Mutating a minibinder against a Delftia YjfI family protein

The surface covered by the binder, on a YjfI family protein from Delftia, spanned several strands, their adjoining loops and one side of a helix. It mixed aromatic and aliphatic side chains with acidic ones. The 64-residue minibinder met it with an N-terminal loop, a helix and three strands. All the complexes described here were modelled, and every binding outcome is a prediction drawn from them, not a measurement.

Target sequence: MDNSRQAYRDIHALAGDLQQSALVQGGRLHIEVLEGADASLLVSLPEFGDLPVHVALSGDQLVVEAFLWPADQVHDRAGLNEQMLRLQKLFPFTTMALEPQAHGGEGYVMFAALHASSSEGDIIAEILTLADSVIQATEALAHYLTPVPAPASASASAQA

Starting binder: MRKHRSTPRSRRLKRRALDRGNHIVPLADGRWNVFVLDPDGIYTRFIRDDDELEDFLEREFLND

Modelled complex:
Amino acid sequence: MDNSRQAYRDIHALAGDLQQSALVQGGRLHIEVLEGADASLLVSLPEFGDLPVHVALSGDQLVVEAFLWPADQVHDRAGLNEQMLRLQKLFPFTTMALEPQAHGGEGYVMFAALHASSSEGDIIAEILTLADSVIQATEALAHYLTPVPAPASASASAQA
Amino acid sequence: MRKHRSTPRSRRLKRRALDRGNHIVPLADGRWNVFVLDPDGIYTRFIRDDDELEDFLEREFLND
């Protein structure tokens, strides 16, 4: 095992390594390179409801990120923000943040930054930890989302 | 965590939704939080299961 790893300098190199992984070959992880001025990676996780995770290189950092909820769907932003800070230590490998969204407005996200020299295995582990953390955060904080009256559907009262 | 159904078709529709600024977030109990970006604003839909989600995705994001 080579303990000296070259840093990823190009998201395509990471995509190539991931494409050869057992998880991608087995259909447990789907990847797509999003081309552009700064190419990035979209990871989809079937075991987590096809949750999208965005992966990007920024200098010496590899950032993995997933969406939580739009800020304008939160009925008590001050309360949510304080609670997110109080709960942060329950998510020691990820950070909850509020940031601008590409299509406008602000959204809450969870993200992690790894050094670009991180192994493929560590990167996969962080993506999976992030996805699990998103599910846990959504369950823990859902009561801060603006309640919308259920439409003609009884889905809010349905058995889980 | 309750399993969520994942098929090539549902993944394509979820991907299209994402491209249009929408977000589909699973819950551990098999429900979904769906945040739809519309010209008038963002709307939240609480979806009870995979069948309802697929019907919603086909209605809102299927194109020809």

Each step mutated the parent, meaning the best binder so far, and was compared with it.

Computationally, the binder carrying p.Arg48Gln bound comparably to the parent. This position in the third strand had no lasting contact with the target as either arginine or glutamine, which may be why removing the charge mattered little. Elsewhere, binder Pro26 lost its packing on target Phe48. The parent was kept.

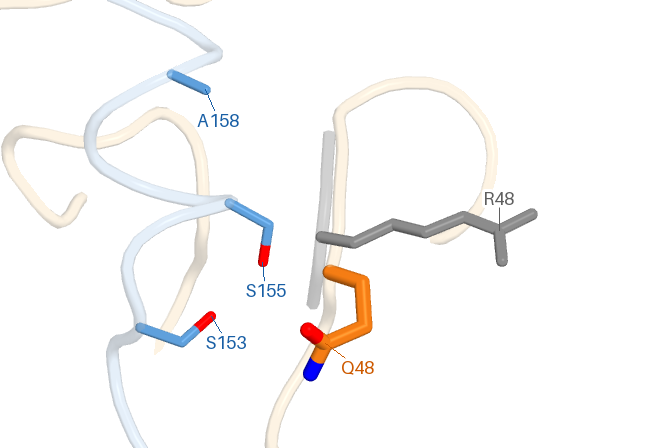
The p.Arg48Gln site with target Ser153, Ser155 and Ala158; in close-ups, the old side chain is gray, the new one orange and target residues blue. Only one of the repeated predictions is pictured each time, with dashes for its possible hydrogen bonds; the discussion ignores those that don't recur across predictions.

My read of the prediction for p.Trp32Tyr was a probable gain in affinity. Both rings, on the second strand, packed against target Gly49. Glycine leaves its backbone exposed for a ring to rest on, and the smaller tyrosine may have fitted more easily, although the contacts showed no difference. This variant became the parent.

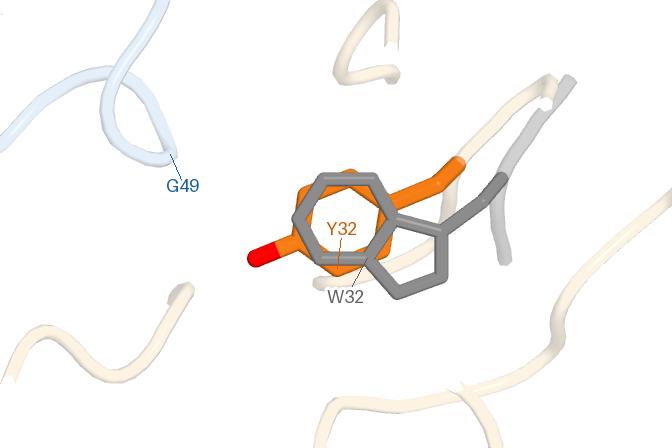
The p.Trp32Tyr mutation with target Gly49.

Once p.Leu18Gln and p.Leu27Ala were made, the modelled interaction was strengthened. In the binder's helix, Leu18 had packed on target Leu42 and Pro52, whereas glutamine only grazed Asp50 and Pro52. In the first strand, alanine kept leucine's contact with target Thr138 but not with Glu139. Binder Arg15 also left target Leu42. Less packing does not readily explain a gain, and neither mutation could be credited alone. Both were carried forward.

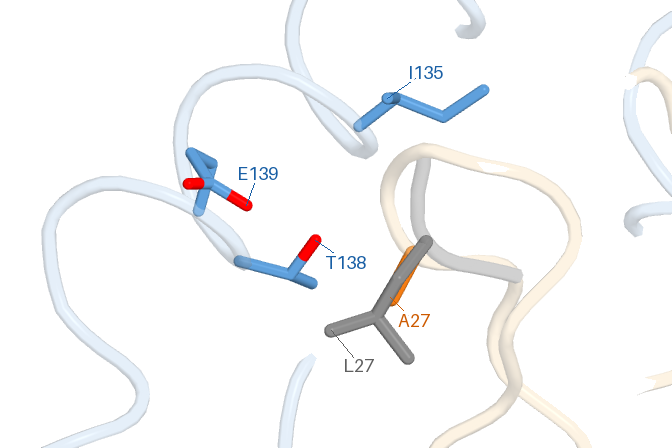
The p.Leu27Ala mutation with target Ile135, Thr138 and Glu139.

The binder carrying p.His4Tyr and p.Phe46Tyr was computed to bind less favorably than the parent, and it adopted a different pose. Binder His4 had rested on target Gly49, but tyrosine merely brushed Pro46 and Glu47. In the third strand, Phe46 had packed on target Leu145 and Val148, while its replacement held no stable contact. A hydroxyl may have suited that nonpolar patch poorly, but the paired mutations and changed pose left the cause uncertain. Neither was kept.

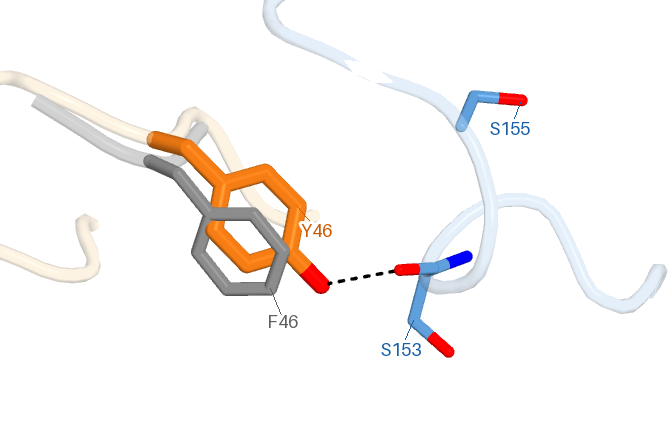
The p.Phe46Tyr mutation with target Ser153 and Ser155, the old binder laid onto the new pose.

For p.His4Tyr, p.Ser10Leu, p.Gln18Leu and p.Arg48Met together, the models suggested a probable gain in affinity. This time binder Tyr4 packed on target Phe48 as well as Gly49, plausibly a good aromatic pairing. The restored Leu18 packed on target Pro52. Leu10 gave up serine's faint touch on target Asp50, and Met48, like arginine, made no sustained contact.

Elsewhere, binder Arg11 gained a hydrogen bond to target His30, and binder Arg15 returned to target Leu42. Binder Phe35 traded target Phe67 and Leu145 for Gln73, and binder Val25 loosened from target Phe67. The credit belonged to the set, and all four mutations entered the parent.

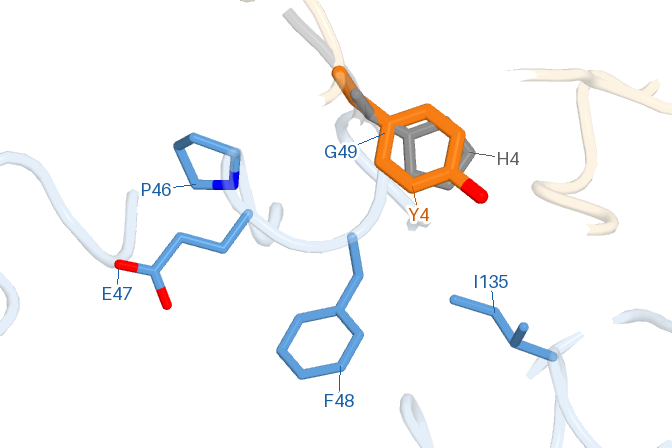
The p.His4Tyr mutation with target Pro46, Glu47, Phe48, Gly49 and Ile135.

With p.Arg15Glu, p.Leu18Gln, p.Ala28Glu and p.Asn33Gly, the predicted interaction was undermined. Reversing the charge at binder position 15 removed a salt bridge to target Glu32 and packing on Leu42. Binder Glu28 reached target Ile135 but put a negative charge beside Glu139. Gln18 only skimmed target Pro52, and Gly33 lost asparagine's light contact with target Thr138 and Leu145. Binder His23 gained a hydrogen bond to target Gln101. Acids facing acids seemed the likeliest problem, though no mutation was isolated. The parent stayed.

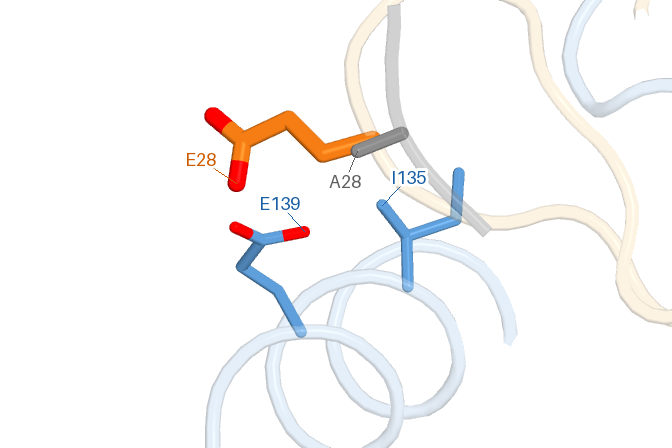
The p.Ala28Glu mutation with target Ile135 and Glu139.

Computationally, the binder carrying p.Arg2Met, p.Arg11Gln, p.Arg15His and p.Val25Trp bound far less favorably than the parent. Binder Met2 grazed target Glu47, and Gln11 hydrogen-bonded to target His30 and Asp50. Binder His15 exchanged the salt bridge with target Glu32 and packing on Leu42 for a hydrogen bond to Ser44. Where valine had made only glancing contacts, Trp25 packed on target Leu51, Pro52 and Phe67 and bonded to the Phe67 backbone. Binder Tyr43 lost its backbone bond to target Asp72.

The new contacts may have been outweighed by removing three arginines opposite an acidic surface, or the bulky tryptophan may have strained the fit. The set was discarded.

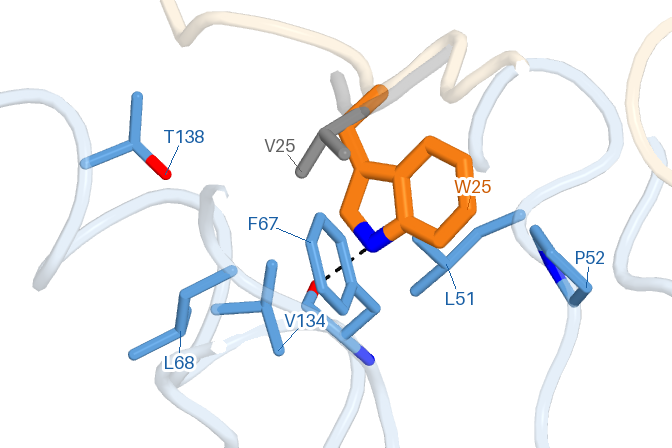
The p.Val25Trp mutation with target Leu51, Pro52, Phe67, Leu68, Val134 and Thr138.

I read the prediction for p.Tyr4Trp with p.Thr44Val as probably no real difference. The larger ring at binder position 4 kept target Phe48 and Gly49 and also reached Ile135. In the third strand, valine touched target Gln73 as lightly as threonine had. The extra reach brought no evident benefit in this pair, and the parent was retained.

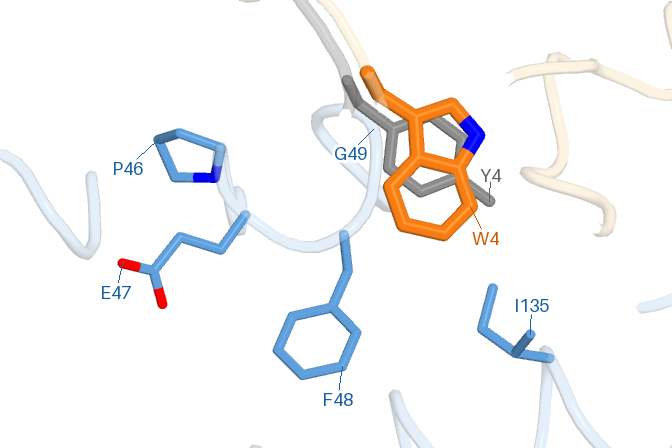
The p.Tyr4Trp mutation with target Pro46, Glu47, Phe48, Gly49 and Ile135.

Once p.Val25Asn was made, the modelled interaction was preserved as in the parent. Valine had brushed target Phe67, Leu68, Val134 and Thr138, whereas asparagine hydrogen-bonded to the backbone of Phe67 and Leu68. An amide must shed water to form such bonds, which perhaps cancelled their value. Valine stayed.

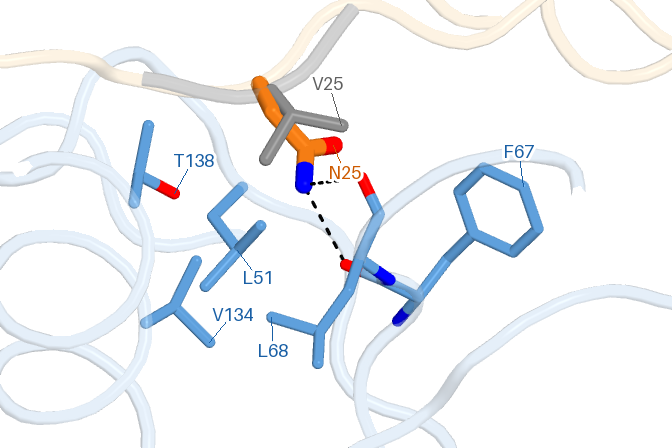
The p.Val25Asn mutation with target Leu51, Phe67, Leu68, Val134 and Thr138.

The binder carrying p.Asn33Ser and p.Ile47Leu was computed to bind comparably to the parent. Serine lost asparagine's slight contact with target Thr138 and Leu145, and leucine sat more loosely on target Val148 than isoleucine had. Binder Tyr4 gained packing on target Ile135. These conservative changes appeared tolerable, but were not adopted.

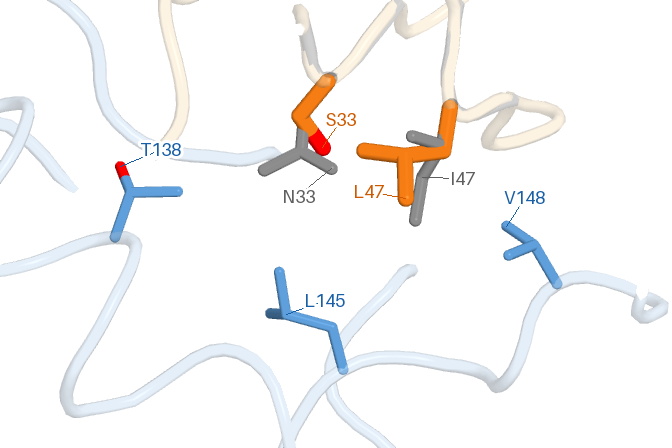
The p.Ile47Leu and p.Asn33Ser mutations with target Thr138, Leu145 and Val148.

My read of the prediction for p.Ser6Phe, p.His23Leu, p.Ala27Trp and p.Tyr43Leu was probably a large loss in affinity. The variant could not be placed reliably, so only the old contacts offered clues. Binder Ser6 had packed on target Pro46 and hydrogen-bonded to Asp50, a bond phenylalanine's side chain cannot make. Binder His23 had packed on target Phe67, and Ala27 had lain lightly against target Ile135 and Thr138, perhaps with little room for tryptophan. Binder Tyr43 had covered target Pro70, Asp72, Gln73 and His103, with backbone bonds to Asp72 and Gln73. Any of these changes could have contributed, and all were dropped.

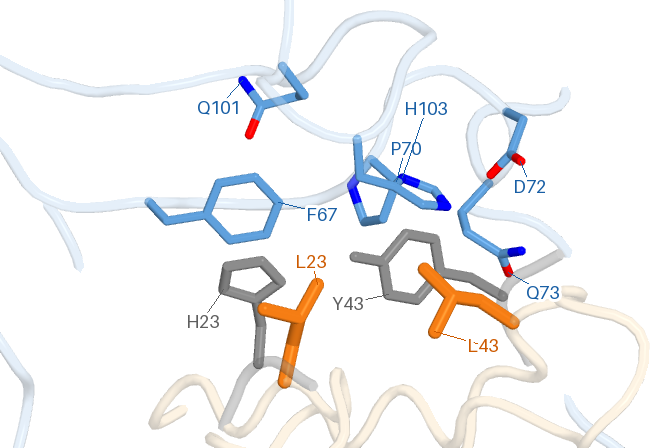
The p.Tyr43Leu and p.His23Leu mutations with target Phe67, Pro70, Asp72, Gln73, Gln101 and His103.

With p.Tyr43His, the predicted interaction was preserved. Histidine kept the backbone bonds and the packing on target Pro70, Asp72 and Gln73. It lost His103 but added a hydrogen bond to Asp72, while binder Asp19 gained a backbone bond to target His103. Either polar ring seemed to suit this loop, and tyrosine remained.

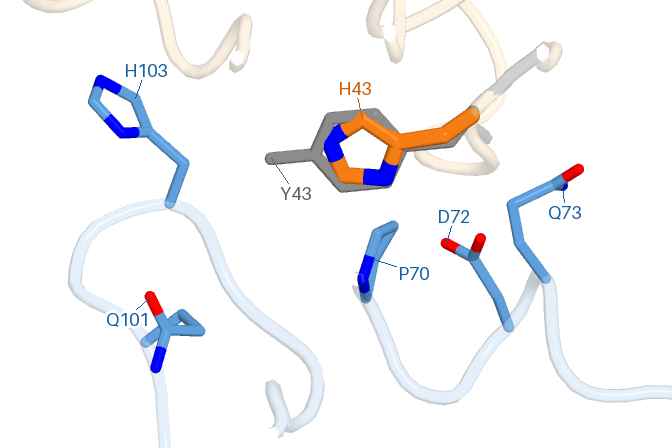
The p.Tyr43His mutation with target Pro70, Asp72, Gln73, Gln101 and His103.

Computationally, the binder carrying p.Arg2Glu, p.Leu18Ala, p.Pro26Glu and p.Phe35Met bound far less favorably than the parent, with no trustworthy pose. Binder Arg2 had held no lasting contact, but Leu18 had packed on target Pro52, and Phe35 on target Trp69, Pro70 and Gln73. Binder Pro26 had nestled against target Phe48, Leu51 and Ile135. A charge in that nonpolar patch was a plausible but unproven cause, as was the added negative charge overall. The parent was kept.

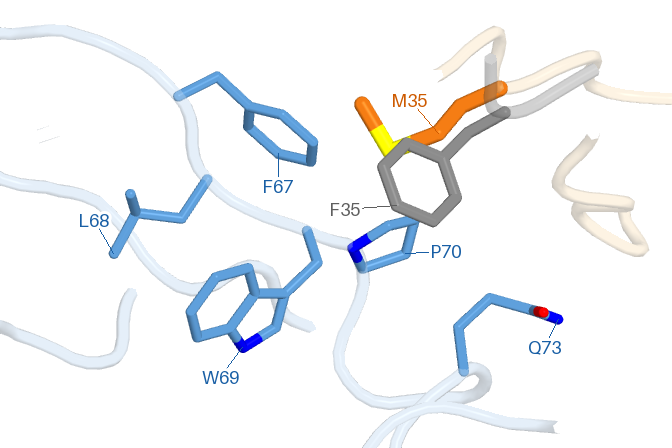
The p.Phe35Met mutation with target Phe67, Leu68, Trp69, Pro70 and Gln73, the variant laid onto the earlier design's pose.

For p.Phe35Met alone, the models suggested probably no real difference. Methionine kept the second strand's packing on target Trp69 and Pro70 but lost Gln73, and binder Ala27 settled onto target Thr138. A flexible nonpolar chain apparently could replace the ring, so the previous loss likely needed one or more of the other mutations. Phenylalanine was retained.

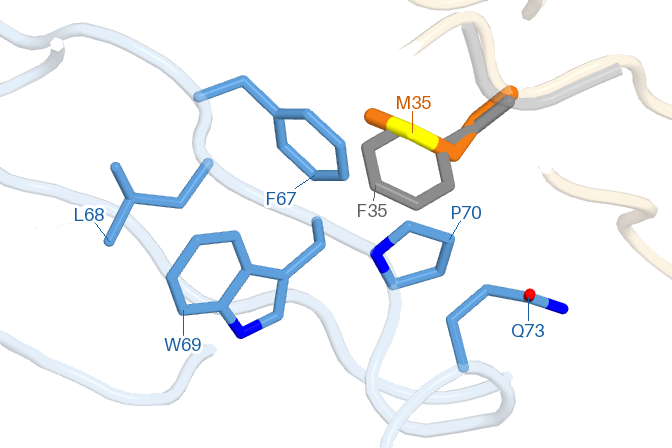
The p.Phe35Met mutation with target Phe67, Leu68, Trp69, Pro70 and Gln73.

Once p.Leu18Met was made, the modelled interaction was preserved. Methionine packed on target Pro52, as leucine had, and also reached Leu42. Since glutamine here had appeared in both a gain and a loss, this helix position seemed fairly permissive. Leucine stayed.

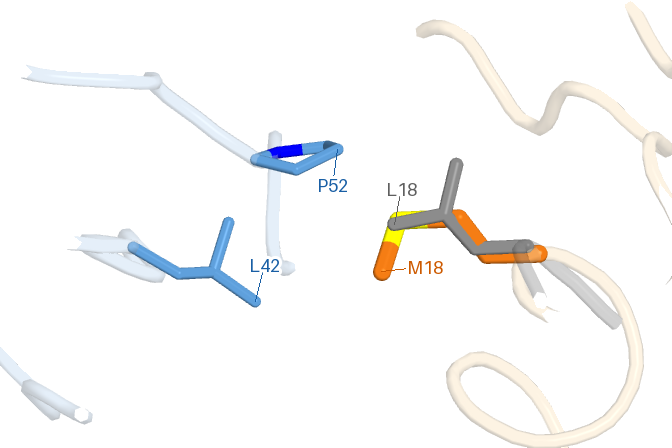
The p.Leu18Met mutation with target Leu42 and Pro52.

The binder carrying p.His23Phe was computed to bind comparably to the parent. Both first-strand rings packed on target Phe67, suggesting that histidine's polarity was dispensable. Elsewhere, binder Arg45 lost its packing on target Val148. The mutation was not kept.

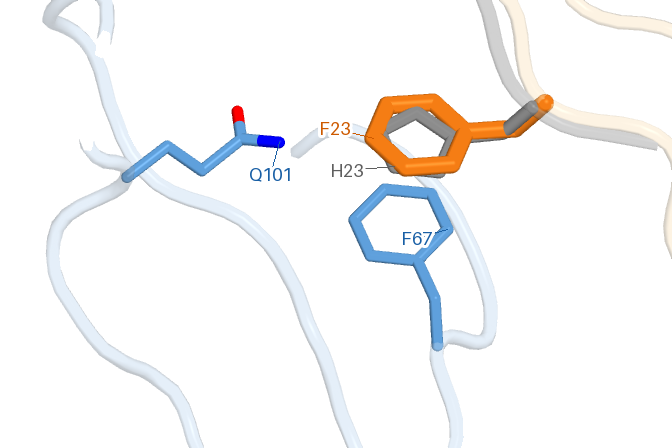
The p.His23Phe mutation with target Phe67 and Gln101.

The best design was therefore the product of the fifth step, differing from the start by p.His4Tyr, p.Ser10Leu, p.Leu27Ala, p.Trp32Tyr and p.Arg48Met. It was predicted to bind far better than the starting binder, with a confidently modelled interface.

Final binder: MRKYRSTPRLRRLKRRALDRGNHIVPAADGRYNVFVLDPDGIYTRFIMDDDELEDFLEREFLND

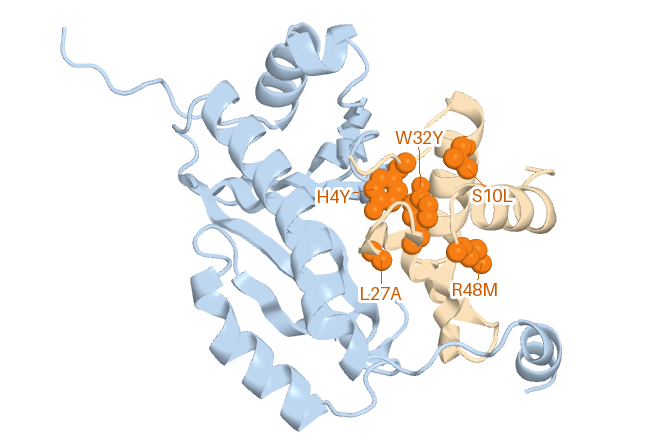
The whole final complex, with the target pale blue, the binder pale orange and side chains that differ from the start as orange spheres.

Taken together, the predictions favored a basic helix face, with binder Arg11, Lys14 and Arg15 meeting target His30, Asp50 and Glu32, and binder Ser6 also bonding to Asp50. They favored rings at binder positions 4 and 32 over the target's Phe48–Gly49 loop, with tyrosine preferred to tryptophan at 32. The best design also placed Pro26 in the nonpolar patch of target Phe48, Leu51 and Ile135, and alanines at 27 and 28 by the target helix.

Other binder positions allowed a choice: leucine or methionine at 18 for target Pro52, histidine or phenylalanine at 23 for Phe67, phenylalanine or methionine at 35 for Trp69 and Pro70, and tyrosine or histidine at 43 for Asp72 and Gln73. Binder Arg45 and Ile47 completed the interface around target Val148.

The predictions disfavored variants that removed the helix arginines, put acids at binder positions 15, 26 or 28, placed tryptophan at 25 or 27, or added a hydroxyl to Phe46, although each warning came from combined mutations. Extra contacts alone did not reliably improve predicted binding.